Scientist: The target is a DUF3768 domain-containing protein from Phaeobacter.

Target sequence: MSQTAIEEEYSVDVKLLAQQNDAFRAVFPAPQNAGRWLHTQSVAAMGPTFVMKAYAAIGSYDDFNTDIDPYGDHAMGKFTIEGETVWFKIDCYDVDYHYGSDQPDNPEMTRRVLTIMLSRDL

Starting minibinder: MLLRLLREEGFEPLEEDVYELEGKENIELILESPEGYGVQLWIVKDGSRYSEVVILVDGEVIEVPAANSPRELVREFVREYRAFLRRRA

Modelled complex:
Amino acid sequence: MSQTAIEEEYSVDVKLLAQQNDAFRAVFPAPQNAGRWLHTQSVAAMGPTFVMKAYAAIGSYDDFNTDIDPYGDHAMGKFTIEGETVWFKIDCYDVDYHYGSDQPDNPEMTRRVLTIMLSRDL
Amino acid sequence: MLLRLLREEGFEPLEEDVYELEGKENIELILESPEGYGVQLWIVKDGSRYSEVVILVDGEVIEVPAANSPRELVREFVREYRAFLRRRA
């Protein structure tokens, strides 16, 4: 039996991953065992009201499309606040935040980092 | 003094990040309220004045009146938080 065949059989449940990413965004502050939210200095410089509106908008975001979310995992989105385009992305890490998760749809092995950015931070 | 006053009102600080941005001190707090809400509190301090104070709680963004002391800030913060509770009742 080939080690390659065993390794190739793990596959991510994309529908579950999308549900998990949606559930993560819906709760702020993030539970300690789920992950964390970050915002760039460019975002902070827009001021606290702008930033809080961005946090709130991400929690309710549902405007996914194939241009931004081609895999359907709900890991990235964008919207407009006060004339500025704001982006978020979710990266799935291992529990120590060192490397990407080997099983991003397995919450026991995964911590999420949601990053809020302006277009110029991309 | 700010964190002590918040604790006296039943808000437990969970995280604090303090930094300077554009010549003003920024204080970002994550609190747990007495009712169990996660509350993000962002304060911009310009000298001795708390010039911008904003809360995010349960998806609601609430602007808190500017204050000239930590006691005034916490009083205004608690007032706005209790108004939020009444809206959710």
């Amino acid at each position: 039996m080939s080690q390659t065949a065993i390794e190739e059989e793990y596959s991510v449940d994309v529908k579950l991953l999308a549900q998990q990413n949606d559930a993560f965004r819906a709760v702020f502050p993030a539970p300690q065992n789920a992950g964390r939210w970050l915002h760039t200095q460019s975002v902070a410089a827009m001021g606290p009201t702008f930033v809080m509106k961005a946090y709130a908008a991400i929690g309710s975001y549902d405007d996914f499309n194939t241009d931004i979310d081609p895999y359907g995992d709900h890991a990235m989105g964008k919207f407009t606040i006060e004339g500025e385009t704001v982006w978020f992305k979710i990266d799935c890490y291992d529990v120590d935040y060192h490397y990407g998760s080997d099983q991003p749809d397995n919450p026991e092995m995964t911590r999420r980092v949601l990053t809020i950015m302006l277009s110029r931070d991309l | 003094m700010l964190l002590r006053l918040l604790r006296e009102e039943g808000f437990e600080p969970l995280e604090e990040d303090v930094y300077e941005l554009e010549g003003k001190e920024n204080i970002e707090l994550i609190l747990e309220s007495p009712e169990g809400y996660g509350v993000q509190l962002w304060i911009v301090k310009d000298g001795s004045r708390y010039s911008e104070v904003v809360i995010l709680v349960d998806g609601e963004v609430i602007e808190v009146p500017a204050a000239n002391s930590p006691r005034e800030l916490v009083r205004e913060f608690v007032r706005e938080y209790r108004a939020f509770l009444r809206r959710r009742a």

Colleague: All structures and binding outcomes here are computed, not measured.

Scientist: What happens with Gln40→Val in the binder?

Colleague: The mutant is predicted to bind more weakly, so Gln40 stays. From its place on the binder's third strand, glutamine lies against the target's Phe28 and Met52. Valine keeps those partners and adds the target's Pro29, so the contacts alone don't explain the loss. Its short, branched side chain may fill the space less well.

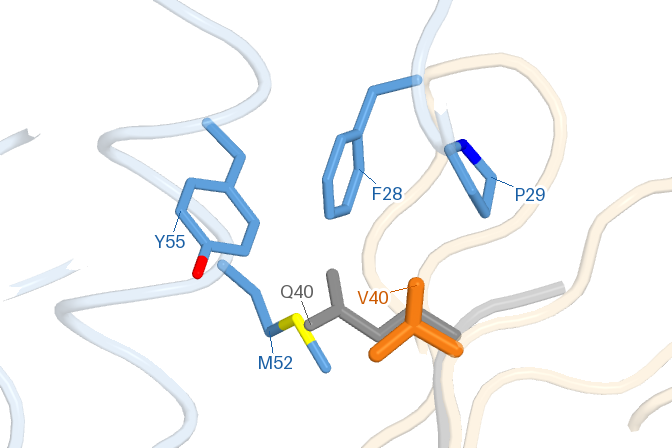
Binder Gln40→Val beside target Phe28, Pro29, Met52 and Tyr55, with the old side chain gray, the new one orange and the target's residues blue. In every panel, a dashed line is a polar contact in that particular model; only those that persist from model to model count as bonds in the text.

Scientist: And Ile55→Phe, on the fourth strand?

Colleague: That is predicted to be neutral and isn't kept. Isoleucine only grazes the target's Met52, and phenylalanine finds no lasting partner, so the ring has little to offer. The binder's Leu21 also loses touch with the target's Ala45, at no apparent cost.

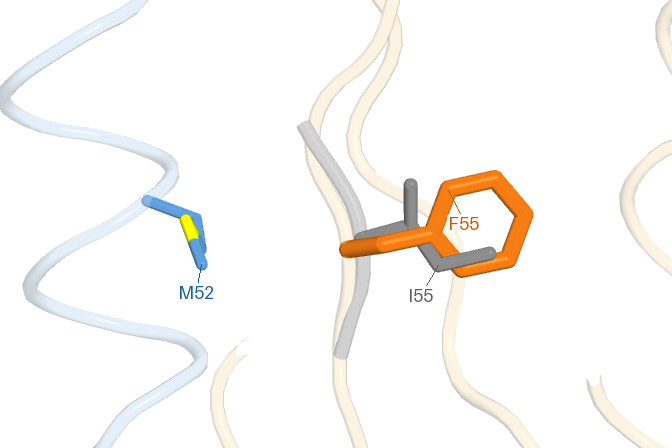
Binder Ile55→Phe near target Met52.

Scientist: How does Glu52→Met fare on the same strand?

Colleague: It scores below the starting design, and we keep glutamate. Both side chains rest against the target's Pro48. The binder's Leu21 again loses the target's Ala45, but that was harmless in the previous mutant. Perhaps this spot suits a charged tip, though the contacts give no clear reason.

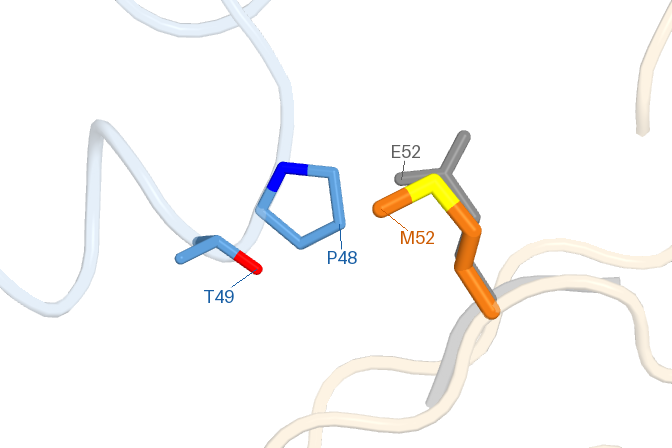
Binder Glu52→Met with target Pro48 and Thr49.

Scientist: What about Leu21→Glu, on the first strand?

Colleague: This change is expected to hurt, so it is dropped. Leucine nestles against Gln41, Ala44 and Ala45 on a target helix, whereas glutamate merely brushes Gln41 and Ala45. The hydrogen bond from the binder's Glu28 to the target's His39 disappears too. Alanine methyl groups offer a carboxylate nothing to pair with, which probably makes leucine the better fit.

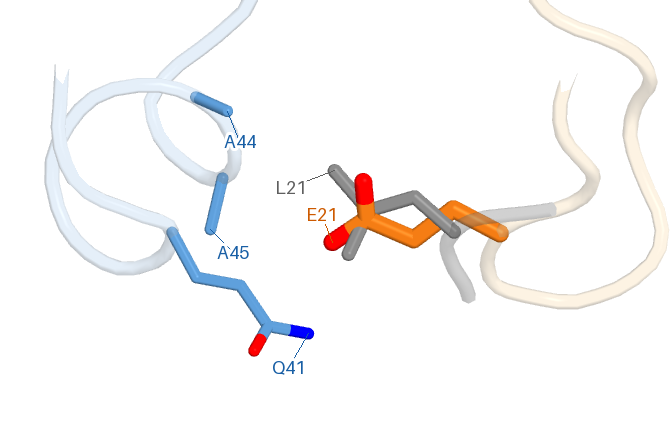
Binder Leu21→Glu with target Gln41, Ala44 and Ala45.

Scientist: Where does Val61→Trp land?

Colleague: It ranks far lower, and valine stays. On the fifth strand, valine meets the target's Met52 and Lys53, while tryptophan retains only Met52. The large, rigid indole seems unable to settle against this helix as a compact side chain does.

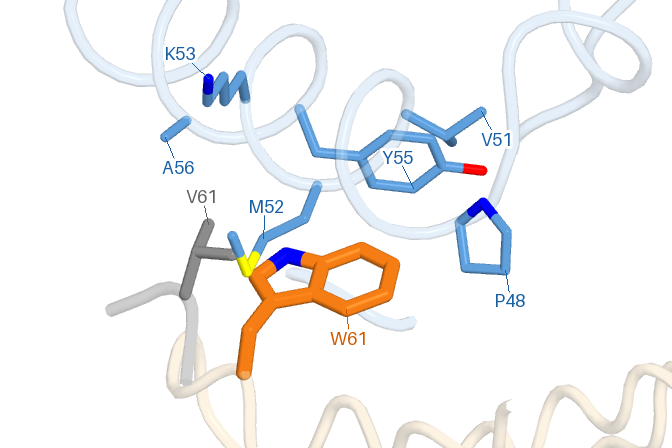
Binder Val61→Trp with target residues including Met52, Lys53 and Tyr55.

Scientist: And Trp42→Phe, on the third strand?

Colleague: The mutant is predicted to bind more tightly and becomes the best design so far. Tryptophan touches the target's His39, Ala44, Pro48, Val51 and Met52. Phenylalanine gives up His39 and Ala44 but holds the rest of that hydrophobic patch. Meanwhile, the binder's Tyr19 gains the target's Ala44, its Ile30 gains the target's Phe28, and its Leu56 gains the target's Ala56. The smaller ring may let the surrounding sheet sit more snugly, so a residue can touch less while the whole interface benefits.

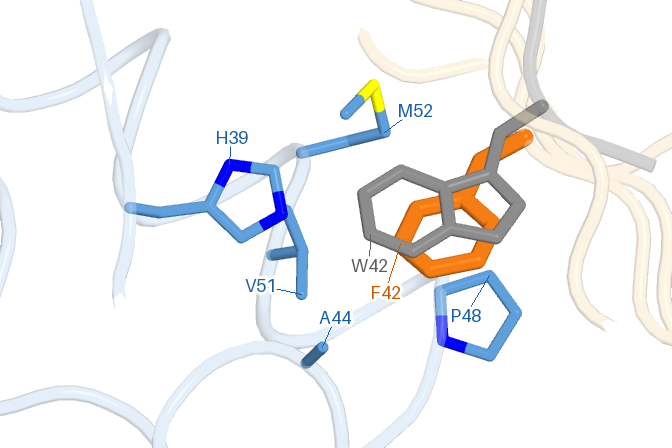
Binder Trp42→Phe with target His39, Ala44, Pro48, Val51 and Met52.

Scientist: With Phe42 in place, what does Val61→Gln do?

Colleague: It is predicted to be deleterious, so we leave it out. Glutamine still touches the target's Met52 and trades valine's packing against the target's Lys53 for a hydrogen bond to that residue's backbone. However, the binder's Ile30 loses the target's Phe28, and the binder's Val54 and Glu63 both lose the target's Thr49. The new bond apparently can't make up for that. Together with tryptophan, this suggests that position 61 prefers something small and nonpolar.

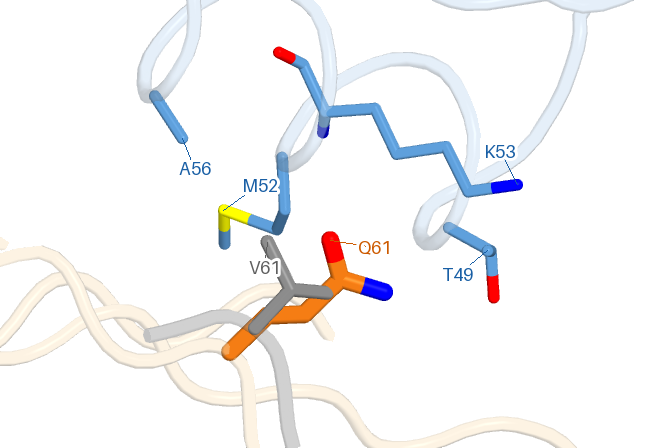
Binder Val61→Gln with target Thr49, Met52, Lys53 and Ala56.

Scientist: How about Glu28→Arg, on the second strand?

Colleague: That scores far below the best design so far and is discarded. Glutamate hydrogen-bonds to the target's His39, while arginine only leans against it. The binder's Gln40 also loses a contact it had acquired with the target's Tyr55. A carboxylate can accept a hydrogen bond from histidine and arginine's side chain essentially cannot, which probably matters here.

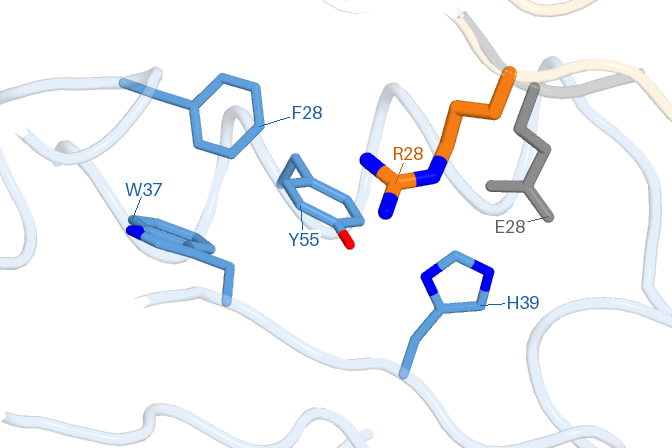
Binder Glu28→Arg with target Phe28, Trp37, His39 and Tyr55.

Scientist: Does Glu22→Ile make a difference?

Colleague: It ranks about level, so Glu22 remains. In this binder loop, glutamate just skims the target's Ala45, and isoleucine makes fuller contact with it. Covering a little more of an alanine at the rim may simply be worth too little to register.

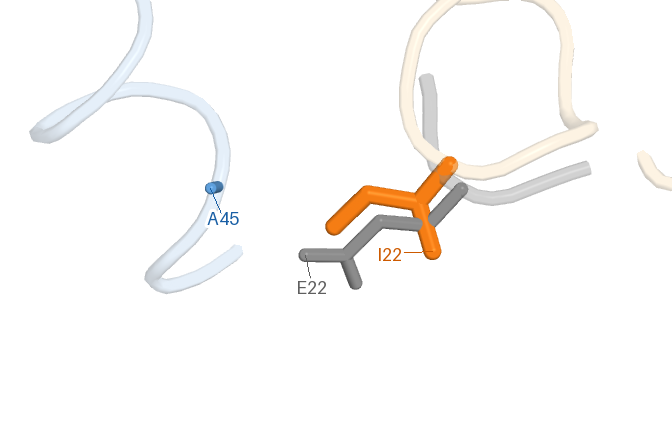
Binder Glu22→Ile beside target Ala45.

Scientist: What is the prediction for Gln40→Arg?

Colleague: Binding is expected to stay about the same, and the change isn't adopted. Arginine lies against the target's Phe28, Met52 and Tyr55, just as glutamine now does. Its long carbon stem can plausibly stand in for glutamine's, supplying reach that valine lacked, while the charge brings no evident advantage.

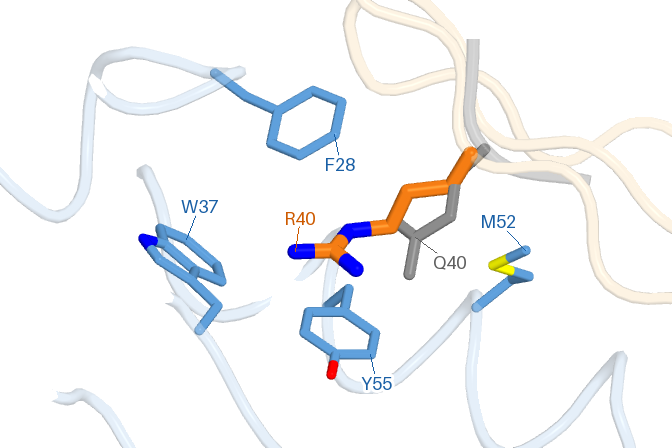
Binder Gln40→Arg with target Phe28, Trp37, Met52 and Tyr55.

Scientist: And Val44→Leu, further along that strand?

Colleague: This one is predicted to be neutral, and valine stays. Either side chain rests on the target's Pro48. Leucine's extra carbon reaches no new partner, so both seem to do the same job against the proline ring.

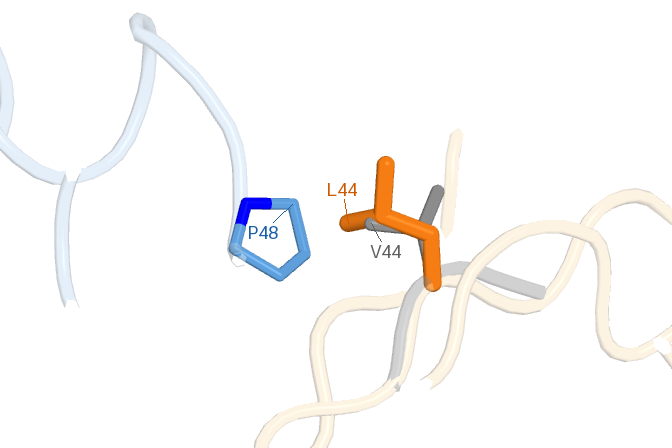
Binder Val44→Leu beside target Pro48.

Scientist: What comes of Glu28→Lys?

Colleague: The mutant is predicted to bind much more weakly, so we hold on to glutamate. Lysine gives up the hydrogen bond to the target's His39 and forms one with the target's Tyr55 instead. Both positive replacements lose the histidine bond and fare badly. That points to a need for an acceptor, a negative charge or both, though these mutants can't separate the possibilities.

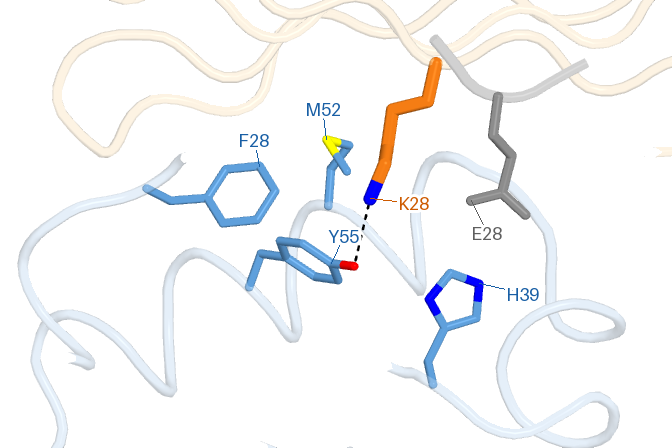
Binder Glu28→Lys with target Phe28, His39, Met52 and Tyr55.

Scientist: How does Val54→Tyr turn out, on the fourth strand?

Colleague: It ranks much lower and is set aside. Valine fits against the target's Pro48, Thr49 and Met52. Tyrosine still touches the proline and methionine and hydrogen-bonds to the threonine, but the whole binder shifts. Its Glu15 forms a salt bridge with the target's Arg36, and its Gln40 and Phe42 reach the target's Pro29 and His39, respectively. In exchange, the binder's Leu21 loses the target's Ala44, and its Ile30 loses the target's Phe28 and Pro29. The ring probably needs more room than this site has, pushing the binder into a poorer fit.

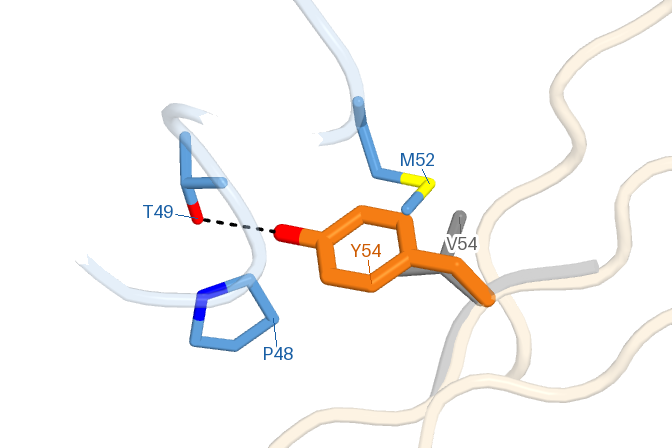
Binder Val54→Tyr with target Pro48, Thr49 and Met52, the old binder laid onto the new pose.

Scientist: What about Gln40→Phe?

Colleague: That is expected to help, and the mutant, carrying Phe40 and Phe42, is now the best design so far. The ring keeps the target's Phe28, Met52 and Tyr55 and extends to its Val51. The binder's Leu56 gains the target's Phe28 but loses the target's Ala56, while the binder's Phe42 loses the target's Met52 and its Val61 loses the target's Lys53. The aromatic and aliphatic surroundings likely explain the net benefit: valine seems too short, glutamine and arginine have reach but polar ends, and phenylalanine is both large and nonpolar.

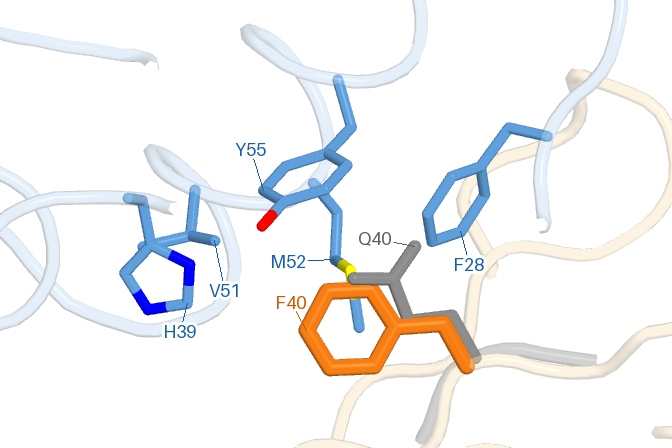
Binder Gln40→Phe with target Phe28, His39, Val51, Met52 and Tyr55.

Scientist: On that design, what does Ile55→Met do?

Colleague: It scores about the same, so isoleucine is retained. Both only graze the target's Met52. Strand side chains alternate between faces, and with the binder's Val54 and Leu56 facing the target, position 55 probably points away. That would also fit the neutral result for phenylalanine.

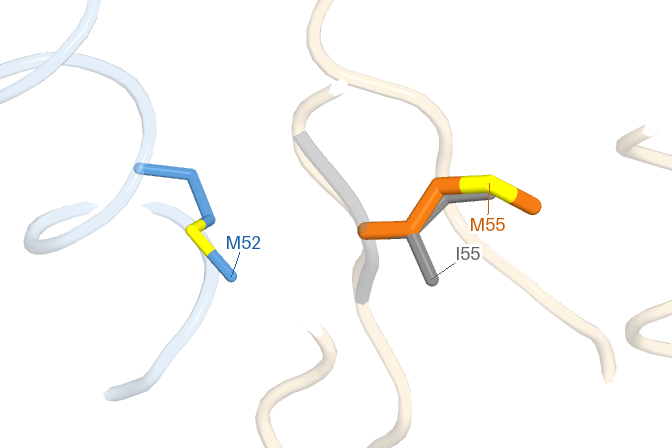
Binder Ile55→Met near target Met52.

Scientist: And Phe42→Tyr?

Colleague: The change is predicted to be neutral, and Phe42 stays. Both rings sit against the target's Pro48 and Val51. The binder's Leu56 regains the target's Ala56, while its Tyr19 loses the target's Ala44. There seems to be room for the hydroxyl, but it makes no hydrogen bond to the target.

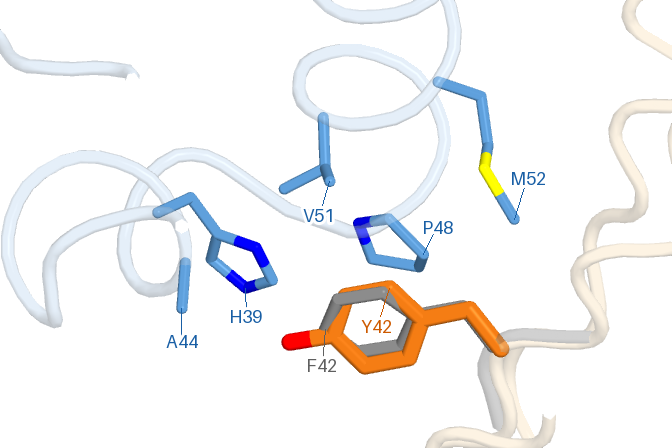
Binder Phe42→Tyr with target His39, Ala44, Pro48, Val51 and Met52.

Scientist: How does Asn68→Ser compare?

Colleague: It ranks alongside the best design so far and isn't carried forward. Neither residue in this binder loop makes lasting contact with the target, so little effect is unsurprising. The binder's Leu56 picks up the target's Ala56 here too, without a noticeable benefit.

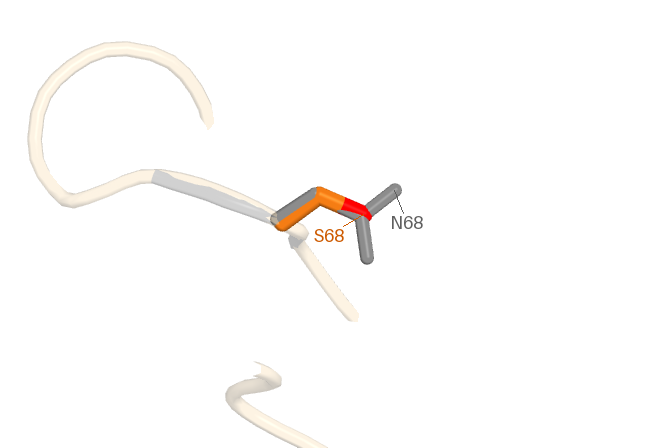
Binder Asn68→Ser, with no target residue close enough to be drawn.

Scientist: What happens with Glu63→His, on the fifth strand?

Colleague: No real change in binding is predicted, so glutamate remains. Histidine preserves the hydrogen bond to the target's Thr49, although the binder's Val54 loses contact with that threonine. A hydroxyl can donate or accept, which may be why it tolerates either partner. The negative charge appears dispensable.

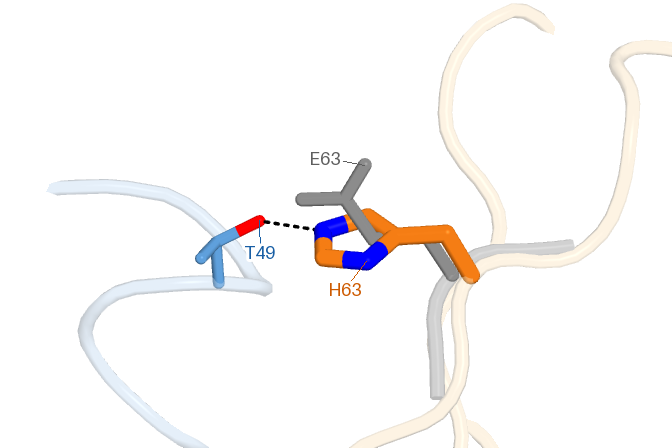
Binder Glu63→His beside target Thr49.

Scientist: And Leu41→Arg, on the third strand?

Colleague: It is predicted to be strongly deleterious and is not kept. Leucine has only glancing contact with the target's Met52, yet with arginine the binder can't be placed reliably on the target at all. The contacts don't explain this. Lying between the binder's Phe40 and Phe42, leucine probably points into the binder's own core, where a buried charge could disturb the sheet that presents both rings.

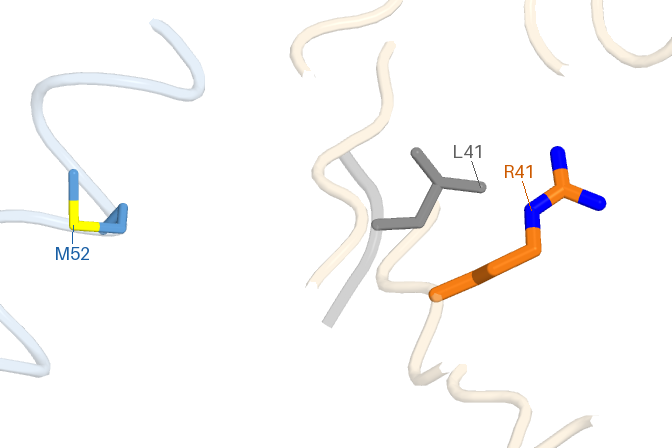
Binder Leu41→Arg near target Met52.

Scientist: Which design is best overall?

Colleague: The one combining Trp42→Phe and Gln40→Phe. It scores far above the start, and its interface is predicted with confidence.

Final sequence: MLLRLLREEGFEPLEEDVYELEGKENIELILESPEGYGVFLFIVKDGSRYSEVVILVDGEVIEVPAANSPRELVREFVREYRAFLRRRA

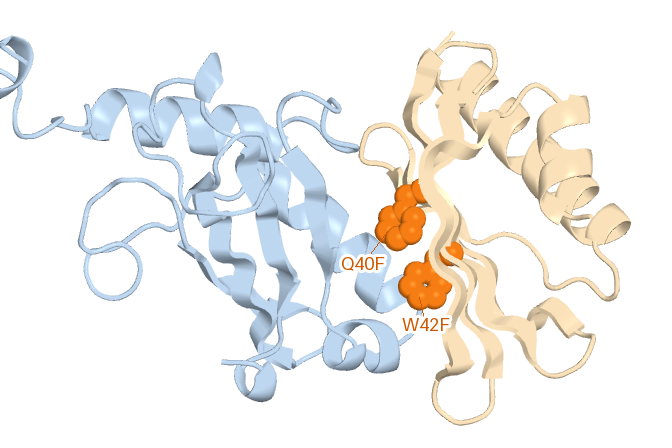
The whole final complex, with the target pale blue, the binder pale orange and the side chains that differ from the start as orange spheres.

Scientist: So what does this target want from a binder?

Colleague: The predictions favor a sheet with a largely hydrophobic face of well-matched side chains. At its center, binder position 40 does best with phenylalanine against the target's Phe28, Val51, Met52 and Tyr55. Binder position 42 suits phenylalanine or tyrosine over the target's Pro48 and Val51. Compact valines are favored at binder positions 54 and 61 beside the target's Met52, and leucine at 21 against the target's Gln41, Ala44 and Ala45. The binder's Tyr19, Ile30 and Leu56 complete the modelled surface, though they weren't varied.

Among the binder's polar residues, the predictions favor Glu28 for its bond to the target's His39, and glutamate or histidine at 63 for the target's Thr49. Next to the target's Pro48, binder position 44 takes valine or leucine, and 52 does better with glutamate than methionine.

In the binder, the predictions argue against a positive charge at 28 or 41, glutamate at 21, valine at 40, tryptophan at 42, bulky rings at 54 or 61, and glutamine at 61. They favor preserving the overall fit above adding a hydrogen bond that disturbs it.